# Minibinder mutations against a Leptospirillum MPN domain-containing protein

The target is an MPN domain-containing protein from Leptospirillum.

Target sequence: MGLSGSRLLRTEVRLPETLAREILLHCQSVRPEEGCGLVASDSSGEPVAVLSVTNAFHFPVRYQMETREQFDAMKRLRREGWSLWAIFHSHPHSEPAPSPTDIRLAFYPDCYYLIAGLGTDPPVIRCFTIVDGVVSEASLKRVS

Starting binder: MEREIVRLAKEGLEKGNYKEVLRELFKKYRQEIPIHIPLEEALKNAKKTLELILDYFEEALAQ

All structures and effects on binding are computed predictions, not measurements.

## H36Q/L43E

The first candidate, H36Q/L43E, is superior to the starting binder by the score and becomes the incumbent. Like histidine, the binder's loop residue Q36 touches target M65 and I87 and hydrogen bonds with Q70 and L105. It trades contact with target Y108 for F107 and adds a hydrogen bond to Y63, a plausible source of the gain. Helical position 43 makes no lasting contact either way, but its contribution cannot be excluded.

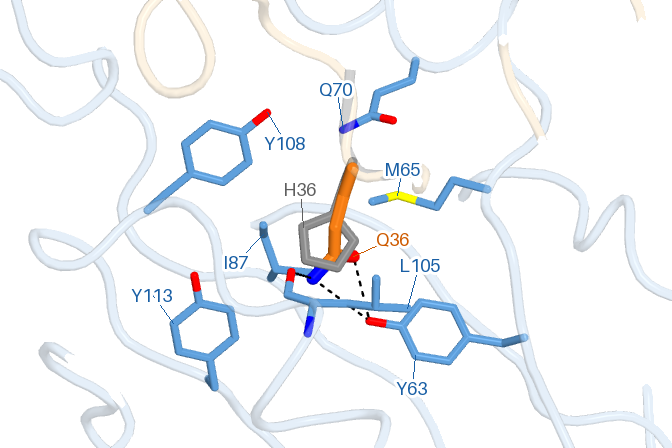
H36Q with target Y63, M65, Q70, I87, L105 and Y108, showing the old side chain in gray, the new in orange and target residues in blue. Only one of the repeated predictions is pictured each time, with dashes for its possible hydrogen bonds; only those that persist from model to model count as bonds in the text.

## I37F/Y56A

I37F/Y56A is far inferior, and no reliable complex is predicted. In the incumbent, loop residue I37 touches target Q64, while Y56 in binder helix 4 lies across target F71, M74, K75 and R78. Alanine cannot cover that surface, though the bulkier F37 may also interfere.

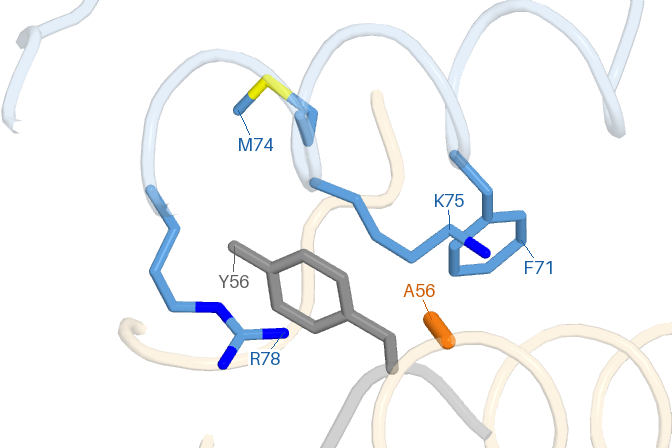
Y56A with target F71, M74, K75 and R78.

## I35F/I53Y

By the score, I35F/I53Y falls far below the incumbent. In the binder loop, F35 exchanges isoleucine's contact with target T67 for M74, while Y53 in helix 4 still meets F71. Binder P34 loses target F71, and I37 moves onto it from Q64. Two added rings may crowd this patch.

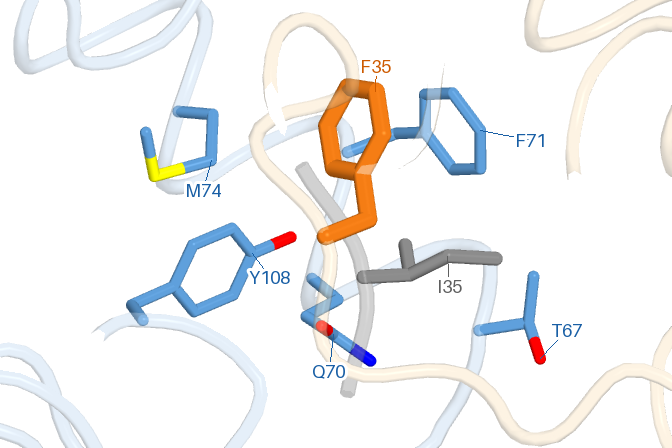
I35F with target T67, Q70, F71, M74 and Y108.

## E2K/I35T

E2K/I35T scores about level, so the incumbent stays. Position 2, in helix 1, has no persistent target contact. T35 loses target T67 but hydrogen bonds to Q70, keeping F71 and its backbone bond to Y108. A small, branched polar residue appears tolerable here.

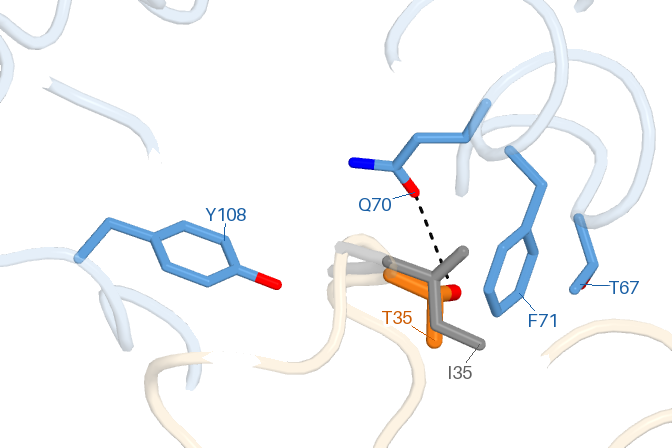
I35T with target T67, Q70, F71 and Y108.

## P34R/E59M

The P34R/E59M candidate is inferior. Loop residue P34 rests against target L3, F71 and M74, whereas arginine leaves these nonpolar partners for Y108 and a salt bridge with D110. In helix 4, M59 gives up glutamate's salt bridge to target R78. Binder I33 also loses its backbone bond to target Y108. The new ion pair apparently cannot offset these losses.

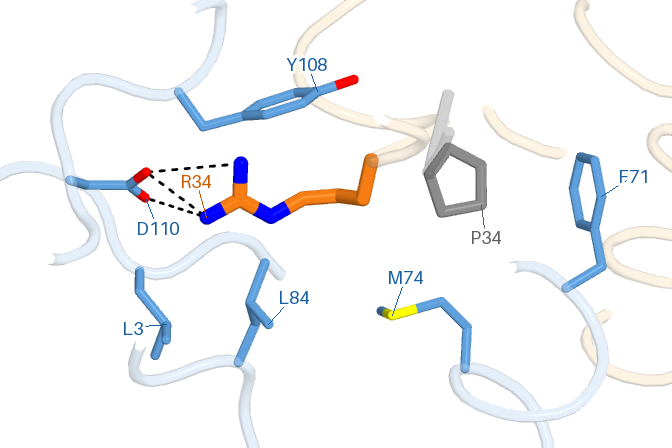
P34R with target L3, F71, M74, Y108 and D110.

## I33S/L52F

I33S/L52F proves far inferior by the score. S33 preserves the loop's backbone bond to target Y108, and F52 in helix 4 touches target T67, R68 and F71 as leucine does. Binder Q36 loses its bond to target Y63, but the contacts hardly explain so large a drop.

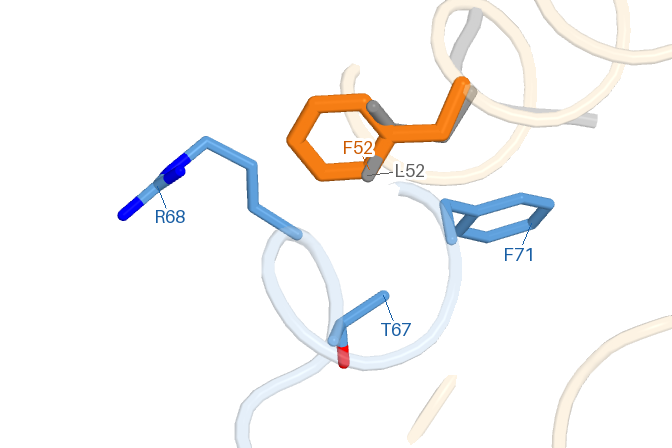
L52F with target T67, R68 and F71.

## I35V/P38S

I35V/P38S is superior and replaces the incumbent. Valine retains isoleucine's contacts with target T67, Q70, F71 and Y108 using one less carbon. Further along the loop, S38 only grazes target L105, which proline lies against, and binder Q36 loses its bond to that residue. Binder E59 gains a salt bridge with target K75. The loop may settle more easily, although the contacts offer no clear explanation.

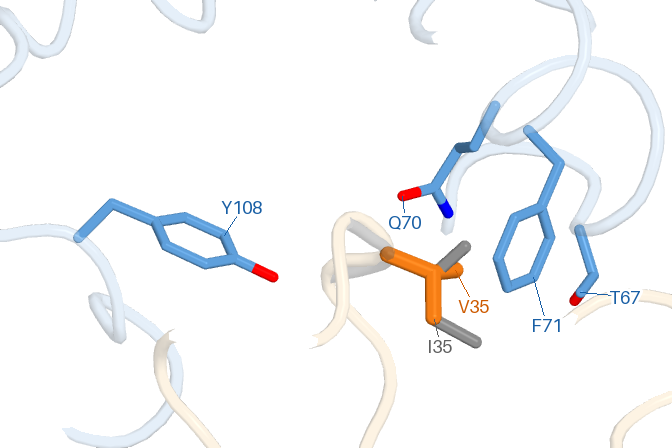
I35V with target T67, Q70, F71 and Y108.

## L52K/Y56L

With L52K/Y56L, the candidate is far inferior and the binder shifts on the target. K52 keeps only target T67, losing R68 and F71. L56 touches target R68 and F71 but abandons M74, K75 and R78. Lysine probably suits this partly nonpolar, positively charged helix poorly, and leucine lacks tyrosine's reach.

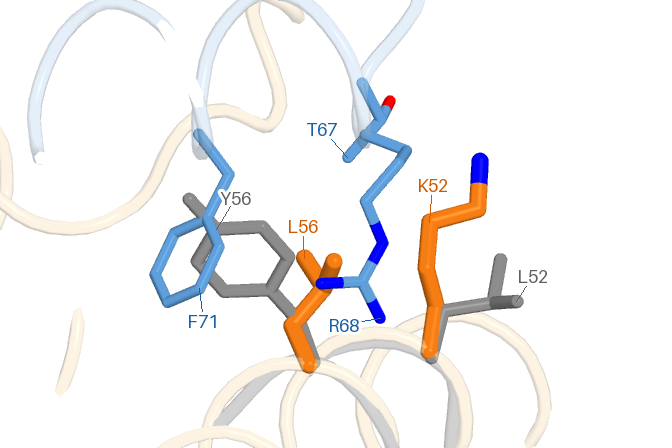
L52K/Y56L with target T67, R68 and F71, with the old binder laid onto the new pose.

## P34I/Y56L

P34I/Y56L is also far inferior, yielding no dependable binding geometry. Both original residues contact target F71 and M74. The replacements remain hydrophobic, which suggests that shape matters as well as nonpolar character.

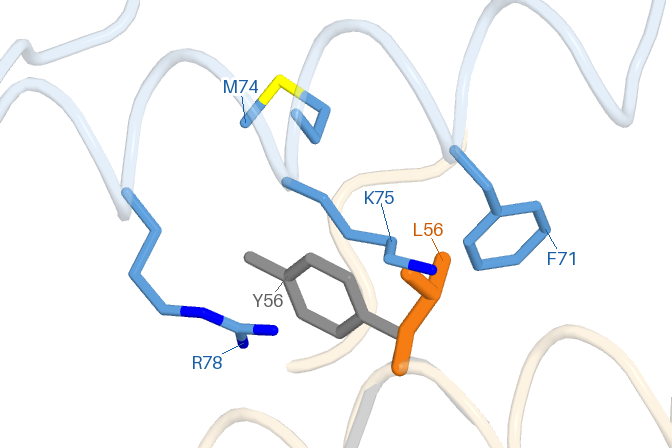
Y56L with target F71, M74, K75 and R78, with the variant laid onto the earlier design's pose.

## E41Y/Q63K

The score is essentially unchanged by E41Y/Q63K, and the incumbent stands. In binder helix 3, Y41 touches target F57 and Q64 just as glutamate does, so its ring finds no new partner. The binder's terminal position 63 makes no sustained contact.

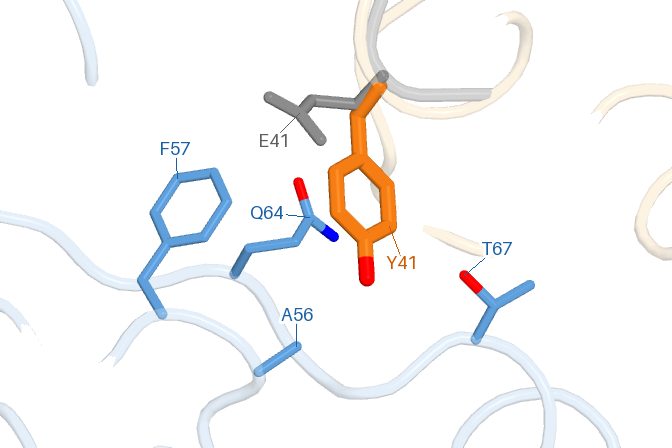
E41Y with target F57 and Q64.

## E41Y/L52K

E41Y/L52K is far inferior, with no credible docking predicted. Because E41Y is tolerated in the preceding candidate, L52K is the likely cause. It replaces the leucine covering target T67, R68 and F71 with a positive charge near R68.

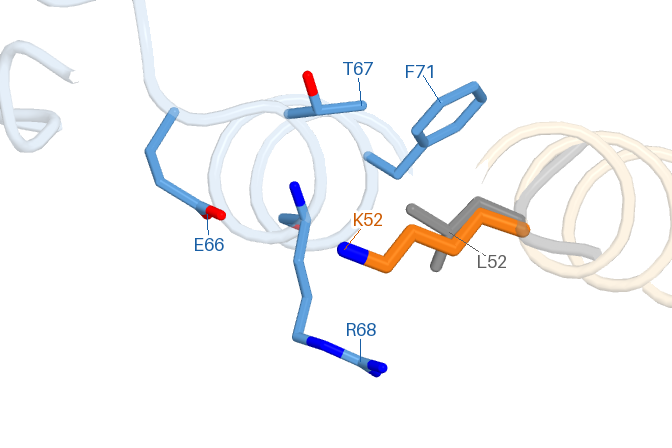
L52K with target T67, R68 and F71, with the variant laid onto the earlier design's pose.

## E41D/T49I

By the score, E41D/T49I is superior and becomes the incumbent. The shorter D41 leaves target F57, forms a salt bridge with R62 and hydrogen bonds to Q64. In helix 4, I49 reaches target T67, where threonine has no stable contact. Binder Q36 also gains contacts with target Y63 and M65 and recovers its bond to the L105 backbone. Both mutations add interactions, and either could drive the improvement.

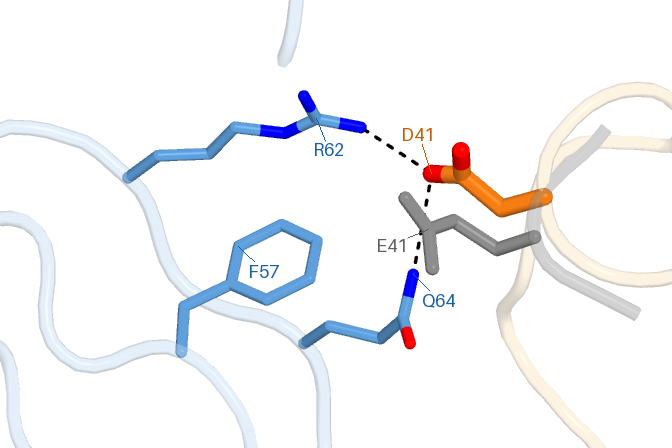
E41D with target F57, R62 and Q64.

## I49T/D55Y

I49T/D55Y is inferior to this new incumbent. Restoring threonine removes the contact with target T67. In the same binder helix, Y55 replaces aspartate's salt bridge to target K75 with hydrogen bonds to D72 and K75. The result is consistent with a useful I49, but the lost charge could matter too.

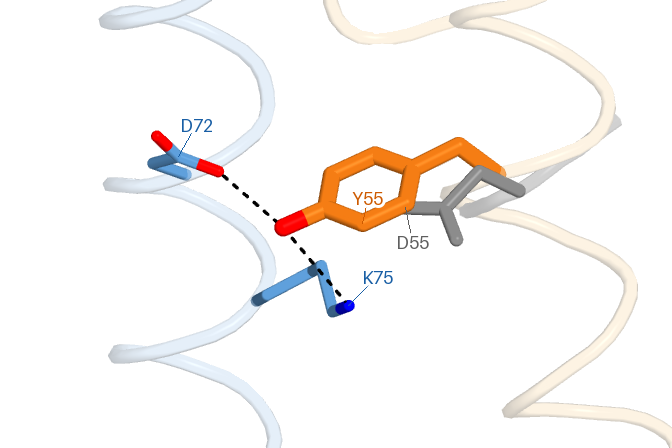
D55Y with target D72 and K75.

## P34S/L52H

The P34S/L52H pair scores as far inferior. S34 retains target M74 but loses L3, F71 and the backbone bond to Q70. H52 keeps target R68 and F71 but loses T67. Both substitutions put polar groups where nonpolar side chains meet F71, probably loosening the fit.

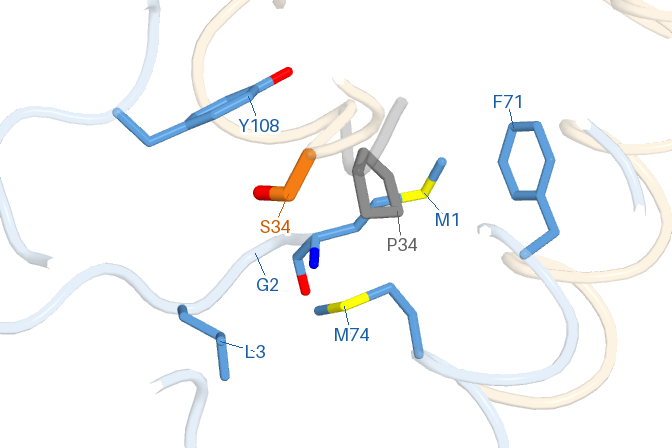
P34S with target L3, F71, M74 and Y108.

## E32D/I53P

E32D/I53P leaves the candidate far inferior and its placement uncertain. E32, in helix 2, only brushes target L3, whereas I53 contacts F71. Proline is the likelier culprit, since it lacks the backbone amide hydrogen needed within helix 4.

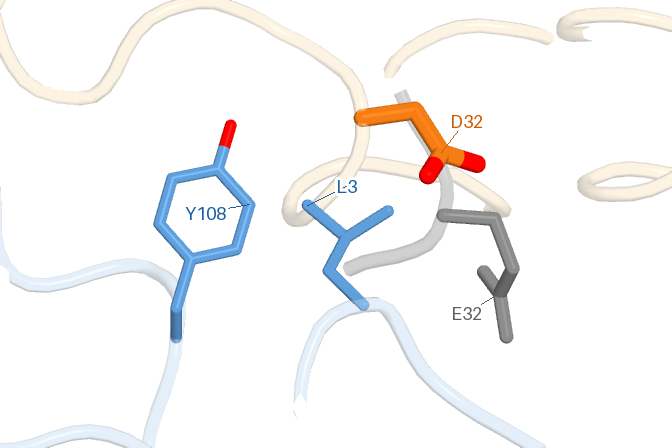
E32D with target L3 and Y108, with the variant laid onto the earlier design's pose.

## L52I/Y56M

L52I/Y56M is far inferior, again without a trustworthy complex. Isoleucine branches closer to the backbone than leucine, and methionine lacks tyrosine's flat ring. The target surface around F71 appears sensitive even to substitutions that preserve hydrophobicity.

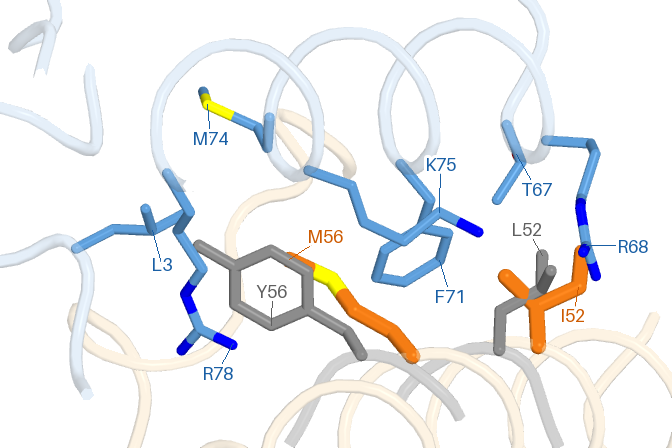
L52I/Y56M with target T67, R68, F71, M74, K75 and R78.

## P34D/S38A

The score places P34D/S38A far below the incumbent. Like serine, D34 keeps only target M74, while A38 makes marginal contact with target L105 and F107. Binder Q36 loses some contact with target Y63 and M65. Losing proline's rigidity and nonpolar surface is the likelier explanation.

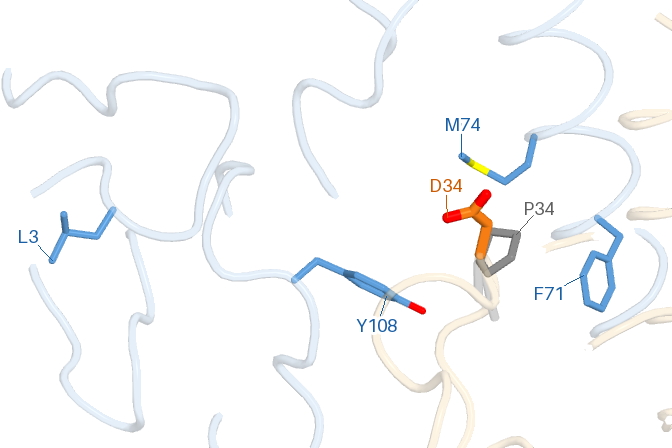
P34D with target L3, F71, M74 and Y108.

## Q31E/Q36H

Q31E/Q36H is inferior by the score. In helix 2, E31 preserves the contact with target P109. Histidine at binder position 36 forfeits the hydrogen bond to target Y63 and exchanges F107 for Y108. This mirrors the first candidate and supports glutamine, although the added charge at 31 may contribute.

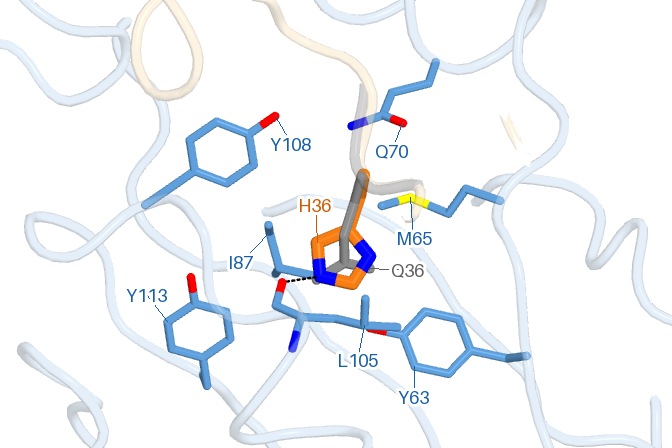
Q36H with target Y63, M65, Q70, I87, L105 and Y108.

## Final design and target preferences

The best design carries I35V/H36Q/P38S/E41D/L43E/T49I. It is far superior to the start by the score, and its interface is predicted with confidence.

Final sequence: MEREIVRLAKEGLEKGNYKEVLRELFKKYRQEIPVQISLEDAEKNAKKILELILDYFEEALAQ

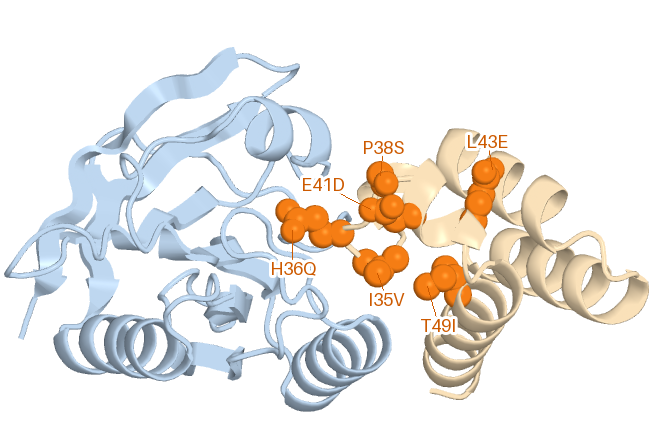
The final complex, with the target in pale blue, the binder in pale orange and side chains that differ from the start as orange spheres.

The predictions favor a binder that surrounds target F71 with a loop and a helix. In the loop, they favor proline at 34, a compact branched residue such as valine at 35, and glutamine at 36 to hydrogen bond with target Y63. The backbone at binder positions 33 and 35 bonds to target Y108.

In binder helix 4, the preferred residues are I49, L52, I53 and Y56, which together cover the target helix from T67 to R78. Acidic side chains complement the target's positive charges: binder D41 pairs with R62, D55 with K75, and E59 with K75, R78 and R79.

Every candidate that replaces binder P34, L52, I53 or Y56 is inferior, usually by a wide margin, although paired mutations limit individual attribution. The predictions particularly discourage extra aromatic bulk or charge around target F71, proline within helix 4, and smaller substitutes for binder Y56.